# Shaping a minibinder for the ribonuclease P protein

The target is the protein component of ribonuclease P, the enzyme that trims the 5′ leader from precursor tRNA. The site of interest spans a stretch of β-sheet, a neighboring helix and the surrounding loops.

Target sequence: MSSAGLPREARLRRPGEFAALRNSSGRAGGRCFHLRYRDNELGGARLGLAISKRVSKRAVERNRIKRLVRESFRRVRHRLPAIDLMVMAREQAAGVPGPELLGELEALWQKLPTRTTDPAEPLKRSDGPSTIER

Starting binder, 70 residues in three helices: LPQYNPEELKEVVRRHIRAVANAGSAEEAERIKDSLLDVLASQKSISDEAMKLAFDFMYIYVAQQERFAQ

The predicted pose of the binder on its target:
């Protein structure tokens, strides 16, 4: 089994390779959220969430926002290209009712690139992860 | 938290990348992630280069959490 930390090779392989410098990227924002994205090579969109304690000191509130973002993302994920998204809450998100947060998220997803319209062109079969959990 | 100029912010993110890569537990990795998120949320603006590094951080953080969870 693994040791207490990552092997030296594994820790730096992804960041030291080419993907971060050569990926296309973009951003979108609204009142309550910013997002940034870049292409990945994993076959599907992945979500990273960034809800700082400066948004709310209450873990219950941060978890509420996380759940809303995850649920909204799950509904659109299969329409997205293979991108990694970082969704960051702004301080203005705290205490905002769920329908307003979801409305902004839905508008932000529409600003993202869409999955290619080409007929099903097989790239390569891949078993990569589909979402980021926990 | 201070406002960092663009070069300072990149260095802050790089430091967090090194720290999370060397984290010894899921709890330590999470604390490092929370620390970086606090910094990023406090900035009036974040350059595209610092955001690319923040994505690198998140890749490593997720890989660490998957490893710790196995």
């Amino acid at each position: 089994m693994s040791s207490a930390g990552l092997p030296r090779e594994a820790r730096l392989r992804r960041p030291g390779e080419f993907a971060a410098l050569r990926n296309s990227s973009g951003r979108a924002g609204g009142r309550c959220f910013h997002l940034r994205y870049r292409d990945n090579e994993l076959g599907g969109a992945r979500l990273g969430l960034a809800i700082s304690k400066r948004v709310s000191k209450r873990a219950v509130e941060r978890n509420r926002i996380k759940r809303l973002v995850r649920e909204s993302f799950r509904r659109v994920r299969h329409r997205l290209p293979a991108i990694d998204l970082m969704v960051m809450a702004r301080e203005q998100a705290a205490g905002v009712p769920g329908p307003e947060l979801l409305g902004e998220l839905e508008a932000l997803w529409q600003k993202l690139p869409t999955r290619t319209t080409d007929p099903a062109e097989p790239l390569k079969r891949s078993d990569g992860p589909s979402t980021i959990e926990r | 938290l201070p406002q960092y100029n663009p070069e300072e912010l990149k260095e802050v993110v790089r430091r967090h990348i090194r720290a999370v890569a060397n984290a010894g537990s899921a709890e330590e990795a999470e604390r490092i992630k929370d620390s970086l998120l606090d910094v990023l949320a406090s900035q009036k603006s974040i350059s595209d280069e610092a955001m690319k590094l923040a994505f690198d951080f998140m890749y490593i953080y997720v890989a660490q959490q998957e490893r710790f969870a196995q």

Every verdict on binding here is computed from predicted structures, and nothing is measured. Each mutant is made from the best design so far, the incumbent, and compared with it. The starting binder has no reliable placement on the target, so we cannot say what its residues touch.

## Helix 3, helix 1 and a loop

F55V trades an aromatic ring in binder helix 3 for a small branched side chain. Owing to this change, the modelled complex weakens. The mutant has no reliable placement either, so lost hydrophobic surface is only a plausible explanation.

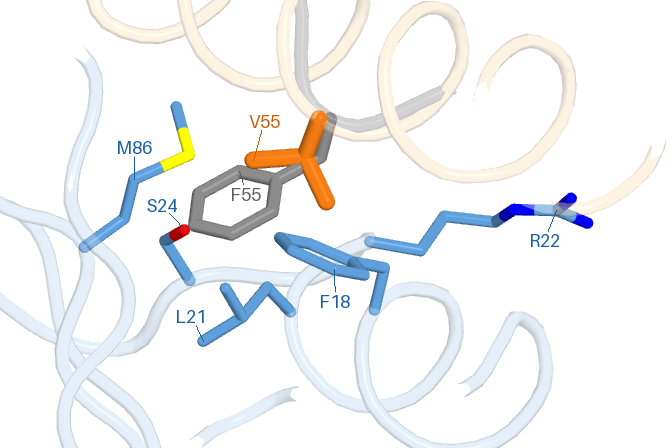
F55V near target F18, L21, R22 and M86, with the old side chain gray, the new one orange and target residues blue. Dashes in these pictures mark polar contacts in a single prediction; the text goes by what most predictions agree on, which may be fewer bonds.

A21K puts a long, positive side chain on helix 1. The short version: likely no change in predicted binding. The lysine finds no consistent partner on the target.

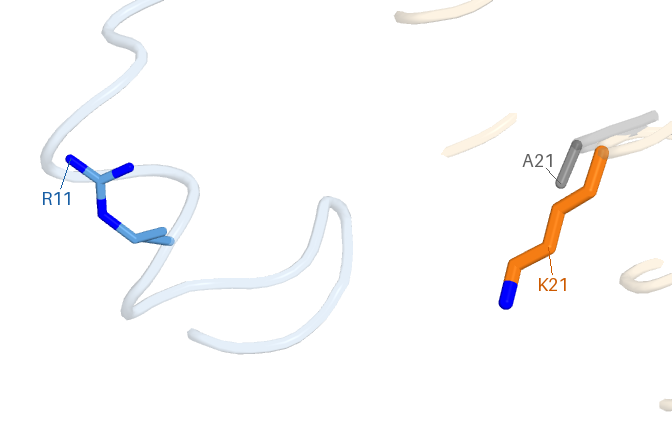
A21K with target R11.

V62R replaces a small hydrophobic residue in helix 3. Incorporating it is not expected to alter affinity. The arginine hydrogen bonds to the backbone of target L47 but sits near target R46, so repulsion may cancel the gain.

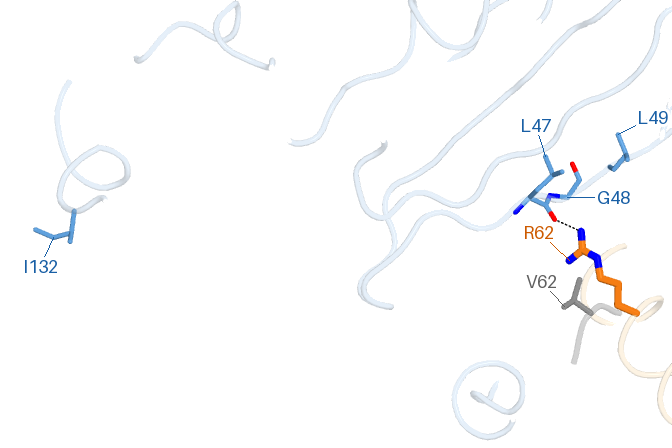
V62R with target L47, G48, L49 and I132.

A23D adds an acid to the loop after helix 1. With it, predicted binding comes out weaker than for the incumbent. There are no dependable contacts to explain why.

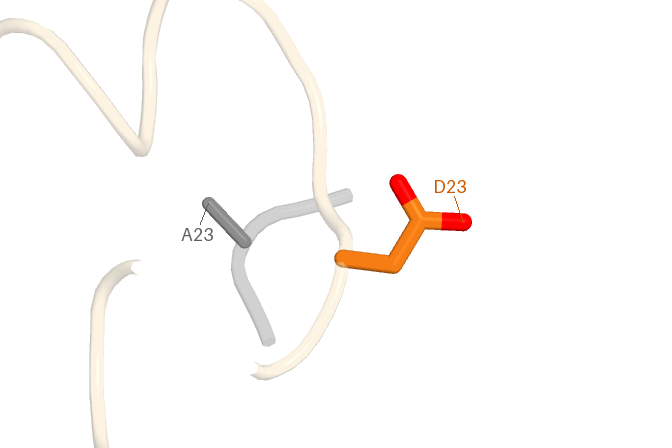
A23D, with no target residue close enough to draw.

M51Q/A54W/Y59H makes two helix 3 positions more polar and a third much bulkier. For this binder, the modelled association is disfavored relative to the incumbent. Its placement is uncertain, and the three effects cannot be separated.

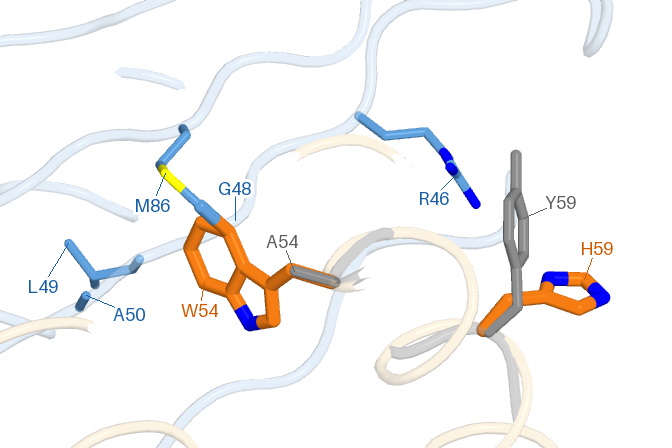
Y59H and A54W with target R46, L49, A50 and M86.

K52M removes a charge from helix 3 while keeping a long side chain. The prediction has it binding no differently. Methionine rests against target R22 and its backbone hydrogen bonds to target R38, without any evident advantage.

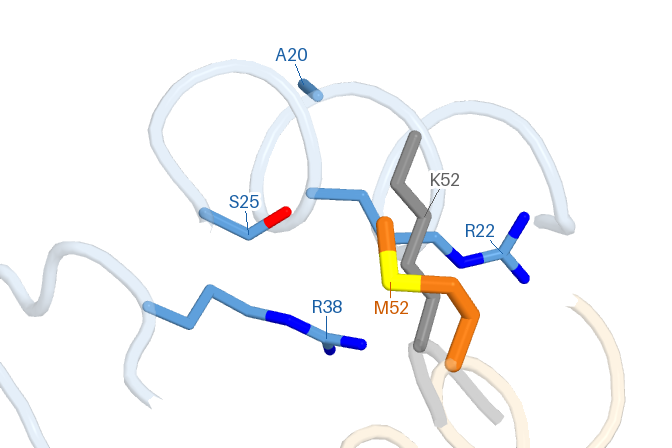
K52M with target A20, R22, S25 and R38.

## Helix 2 and the C-terminal end

D34W swaps a helix 2 acid for a large aromatic. As a result, the computed complex weakens. No trustworthy pose emerges, though losing a negative charge could be costly against such a basic target.

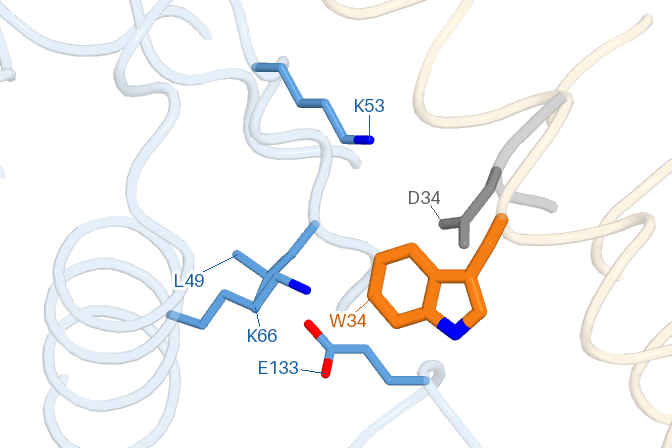
D34W with target L49, K53, K66 and E133.

L37M gives helix 2 a more flexible hydrophobic residue. In short, predicted binding is likely unchanged. That fits a conservative swap, and the docking remains unresolved.

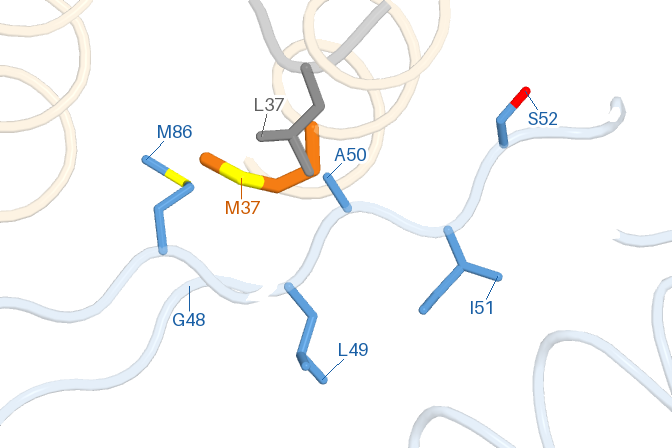
L37M with target A50, I51, S52 and M86.

Q70R puts a positive side chain on the binder's C-terminal residue. Incorporating it leaves the expected affinity about where it was, with no settled pose to interpret.

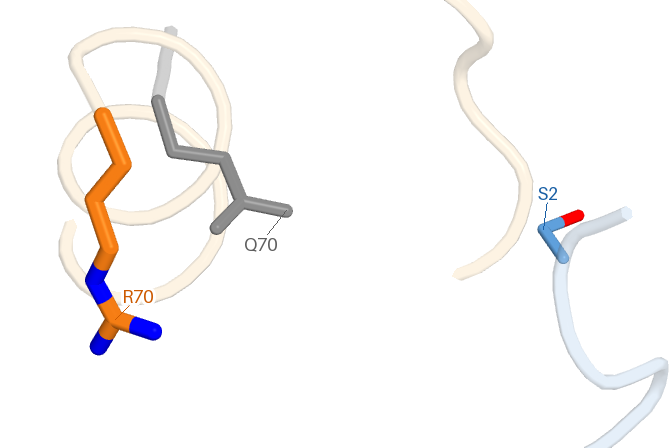
Q70R with target S2.

S42Y replaces a small polar residue in helix 2 with a phenol ring. With it, modelled binding comes out about equal to the incumbent's. Whether the ring finds a partner is unclear.

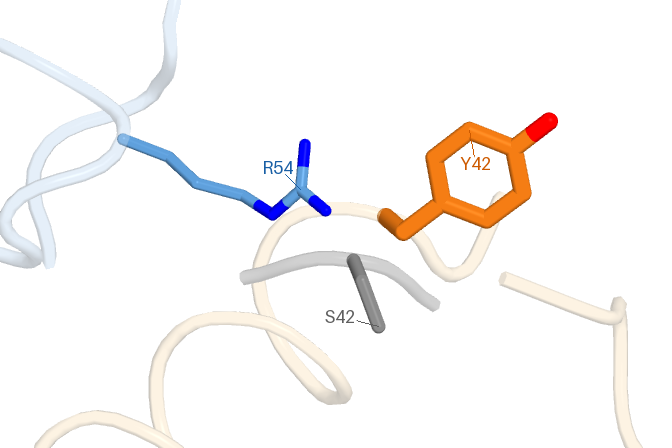
S42Y with target R54.

R67M removes a positive charge near the end of helix 3. For this mutant, association is predicted to be less favorable. The structure is too uncertain to supply a reason.

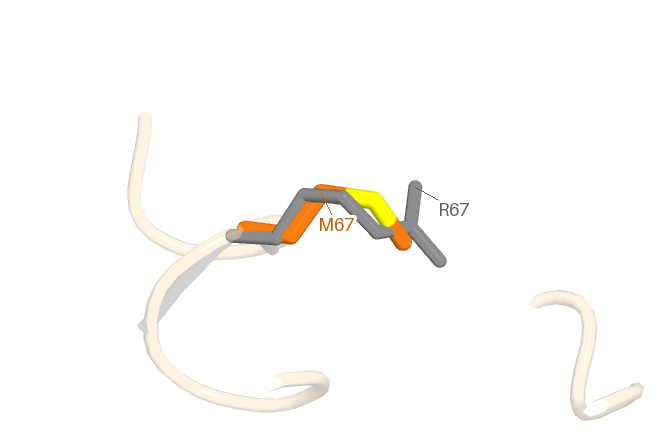
R67M, with no target residue within drawing range.

## The first turns of helix 3

A21L/K52L/F55E places leucines in helices 1 and 3 and turns the ring at binder position 55 into an acid. The computed verdict is worse binding, again without a clear pose. No single change can be blamed, although both mutants that remove F55 lose ground.

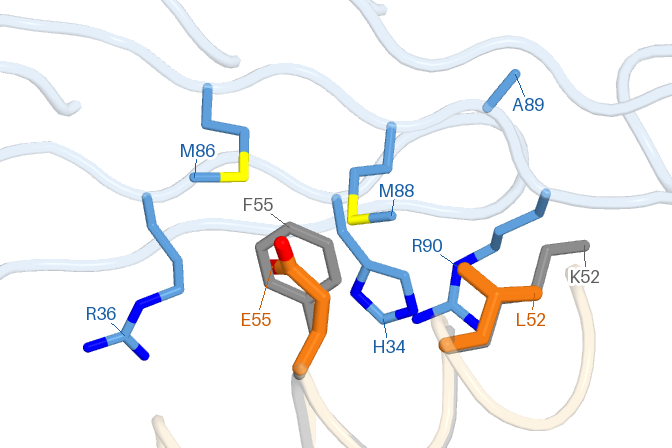
F55E and K52L with target H34, R36, M86 and M88.

M51W, still made on the starting binder, replaces a flexible helix 3 methionine with a broad, rigid indole. Owing to M51W, the predicted complex strengthens, and this mutant becomes the incumbent.

The binder now has a defined pose, with W51 lying against R36, M86 and M88 of the target's sheet. Methionines make a pliable bed for an aromatic ring, and arginine can lie along its face. The indole probably anchors the binder by covering this patch better than methionine can.

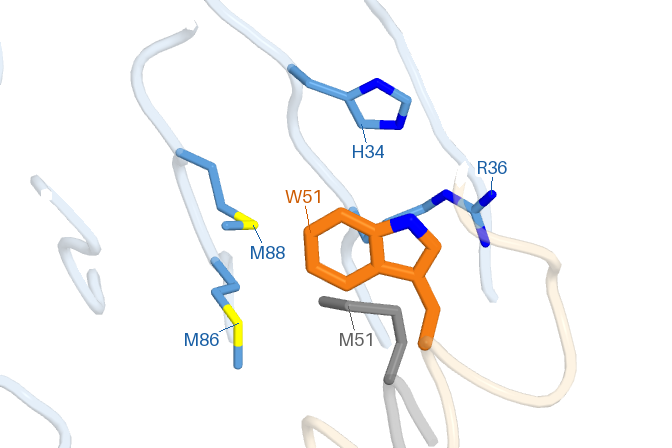
M51W with target H34, R36, M86 and M88.

## Around the target's sheet

D48A, on the M51W background, removes a helix 3 acid that forms salt bridges with target R27 and R36. The short version: likely worse binding in the model. The defined pose is lost too. Alanine cannot pair with either arginine, and since target R36 also touches binder W51, the acid may help organize that patch.

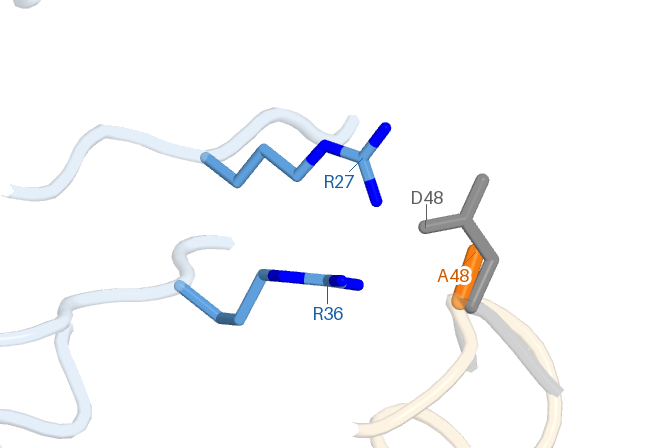
D48A laid onto the incumbent's pose, with target R27 and R36.

L37E puts an acid in place of the helix 2 leucine that touches target A50. Incorporating it is predicted to leave affinity much the same, so leucine stays. Glutamate still reaches target A50 and adds S52, but it also approaches target E133. The extra contact and the like charges may offset each other.

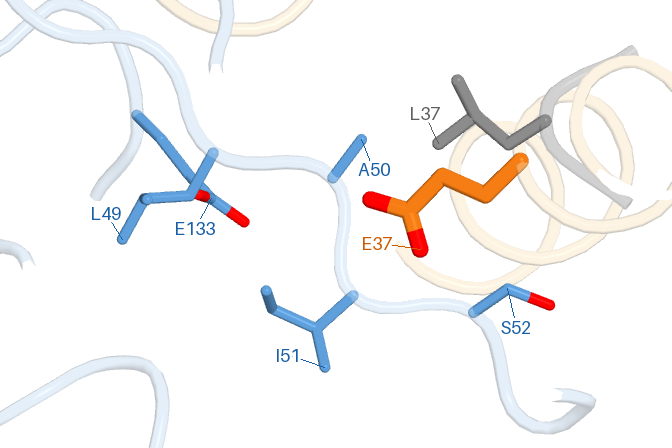
L37E with target A50, S52 and E133.

K44H/D48H/Y59F alters a loop lysine with no lasting target contact, the bridging acid, and a helix 3 tyrosine. That tyrosine sits against target L12, F18 and D84 and hydrogen bonds to D84. With these changes, computed binding comes out weaker than for the incumbent, and the placement becomes uncertain. Histidine lacks the negative charge and phenylalanine lacks the hydroxyl, so either loss could contribute.

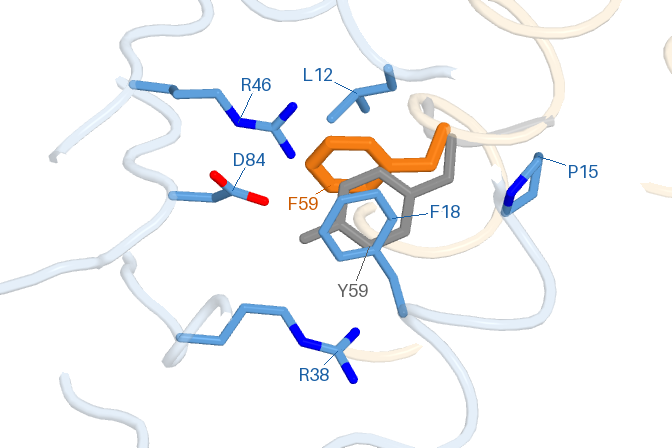
Y59F laid onto the incumbent's pose, with target L12, F18 and D84.

D48Y/M58S/Y59V changes the same acid and tyrosine, along with a helix 3 methionine that touches target M86. For this binder, predicted association is strongly disfavored relative to the incumbent. No reliable pose survives. Giving up the salt bridges while shrinking two packing residues probably removes too much support at once.

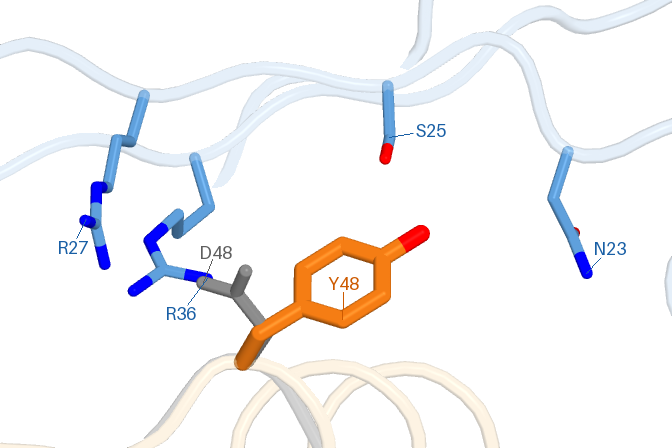
D48Y laid onto the incumbent's pose, with target N23, S25, R27 and R36.

L37Q/D48W/E66Q replaces the leucine on target A50, the bridging acid, and a helix 3 glutamate that only grazes target L12. The prediction has it binding far worse, with no definite placement. Every mutant that replaces D48 fares worse, which suggests that bulk cannot stand in for its charge, although only D48A tests the position alone.

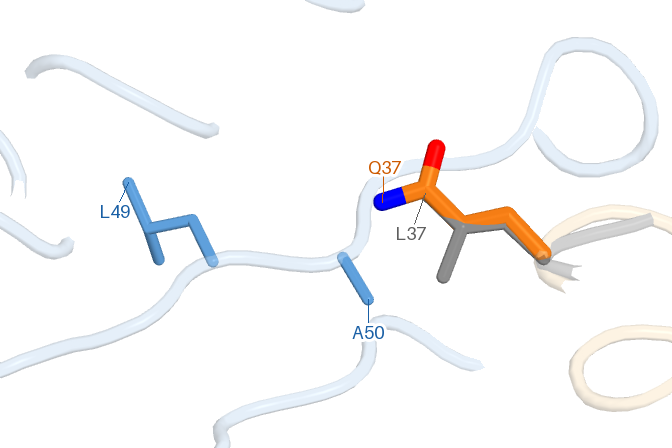
L37Q laid onto the incumbent's pose, with target L49 and A50.

## The N-terminus and the face of helix 3

L1M/A54F/V62A changes the binder's first residue and two positions in helix 3. In the incumbent, L1 just brushes target R54, A54 scarcely reaches target M86, and V62 rests on target L12. Owing to these changes, the modelled complex strengthens greatly, and the mutant becomes the incumbent.

Binder M1 now lies against target R54, F54 covers target M86 and M88, and A62 fits against P15 and F18 of the target's helix. The pose also shifts. Binder A41 gains a backbone-to-backbone hydrogen bond with target E91, and binder K52 meets target R22. Binder F55 leaves target Y37 and R38 and picks up L21, while W51 gives up target M86.

A reasonable reading is that phenylalanine fills space over the methionines while alanine lets helix 3 settle against the target's helix. The three changes arrive together, however, so none can claim the gain alone.

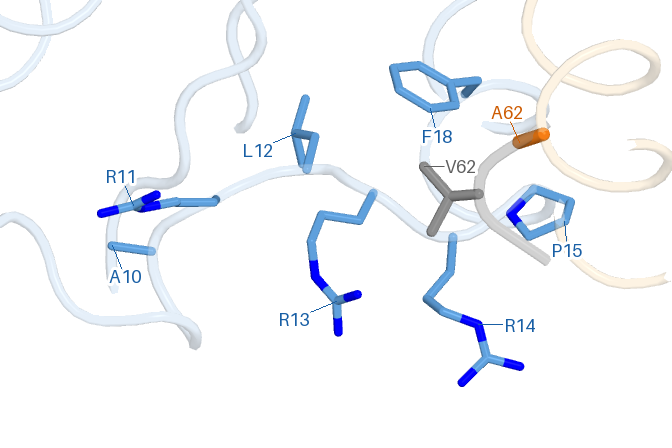
V62A with target L12, R14, P15 and F18.

## The interface as a whole

The best design overall is L1M/M51W/A54F/V62A. It has a confidently modelled interface and is predicted to bind far better than the start.

Final sequence: MPQYNPEELKEVVRRHIRAVANAGSAEEAERIKDSLLDVLASQKSISDEAWKLFFDFMYIYAAQQERFAQ

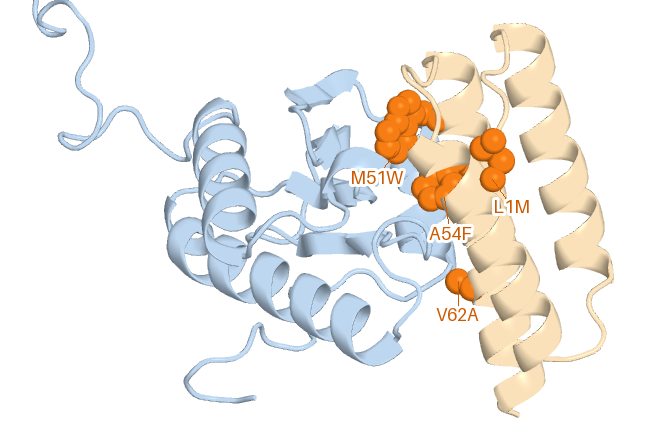
The final complex, with the target pale blue, the binder pale orange and side chains that differ from the start as orange spheres.

The predictions favor an aromatic core over the target's M86 and M88, supplied by binder W51, F54 and F55. W51, which also touches target H34 and R36, has the clearest evidence because it helps as a single change. Farther along helix 3, binder M58 and Y59 and the small A62 and A63 cover target P15, F18 and A19.

Around that core, the models favor acids facing the target's basic residues. Binder D48 pairs with target R36, D34 with target K53, D56 with target R22, and E66 with target R14. Binder D38 adds hydrogen bonds to target S52 and the backbone of target K53 and R54. Single changes support keeping D48 and D34, whereas the case for the other acids rests on modelled contacts.

Binder positions 37 and 42 look more forgiving, as the single changes tried there make little difference. What the predictions discourage is removing the acid at 48 or 34, or the ring at 55. They favor aromatic side chains on the methionine patch, small ones beside target P15, and negative charges at the rim.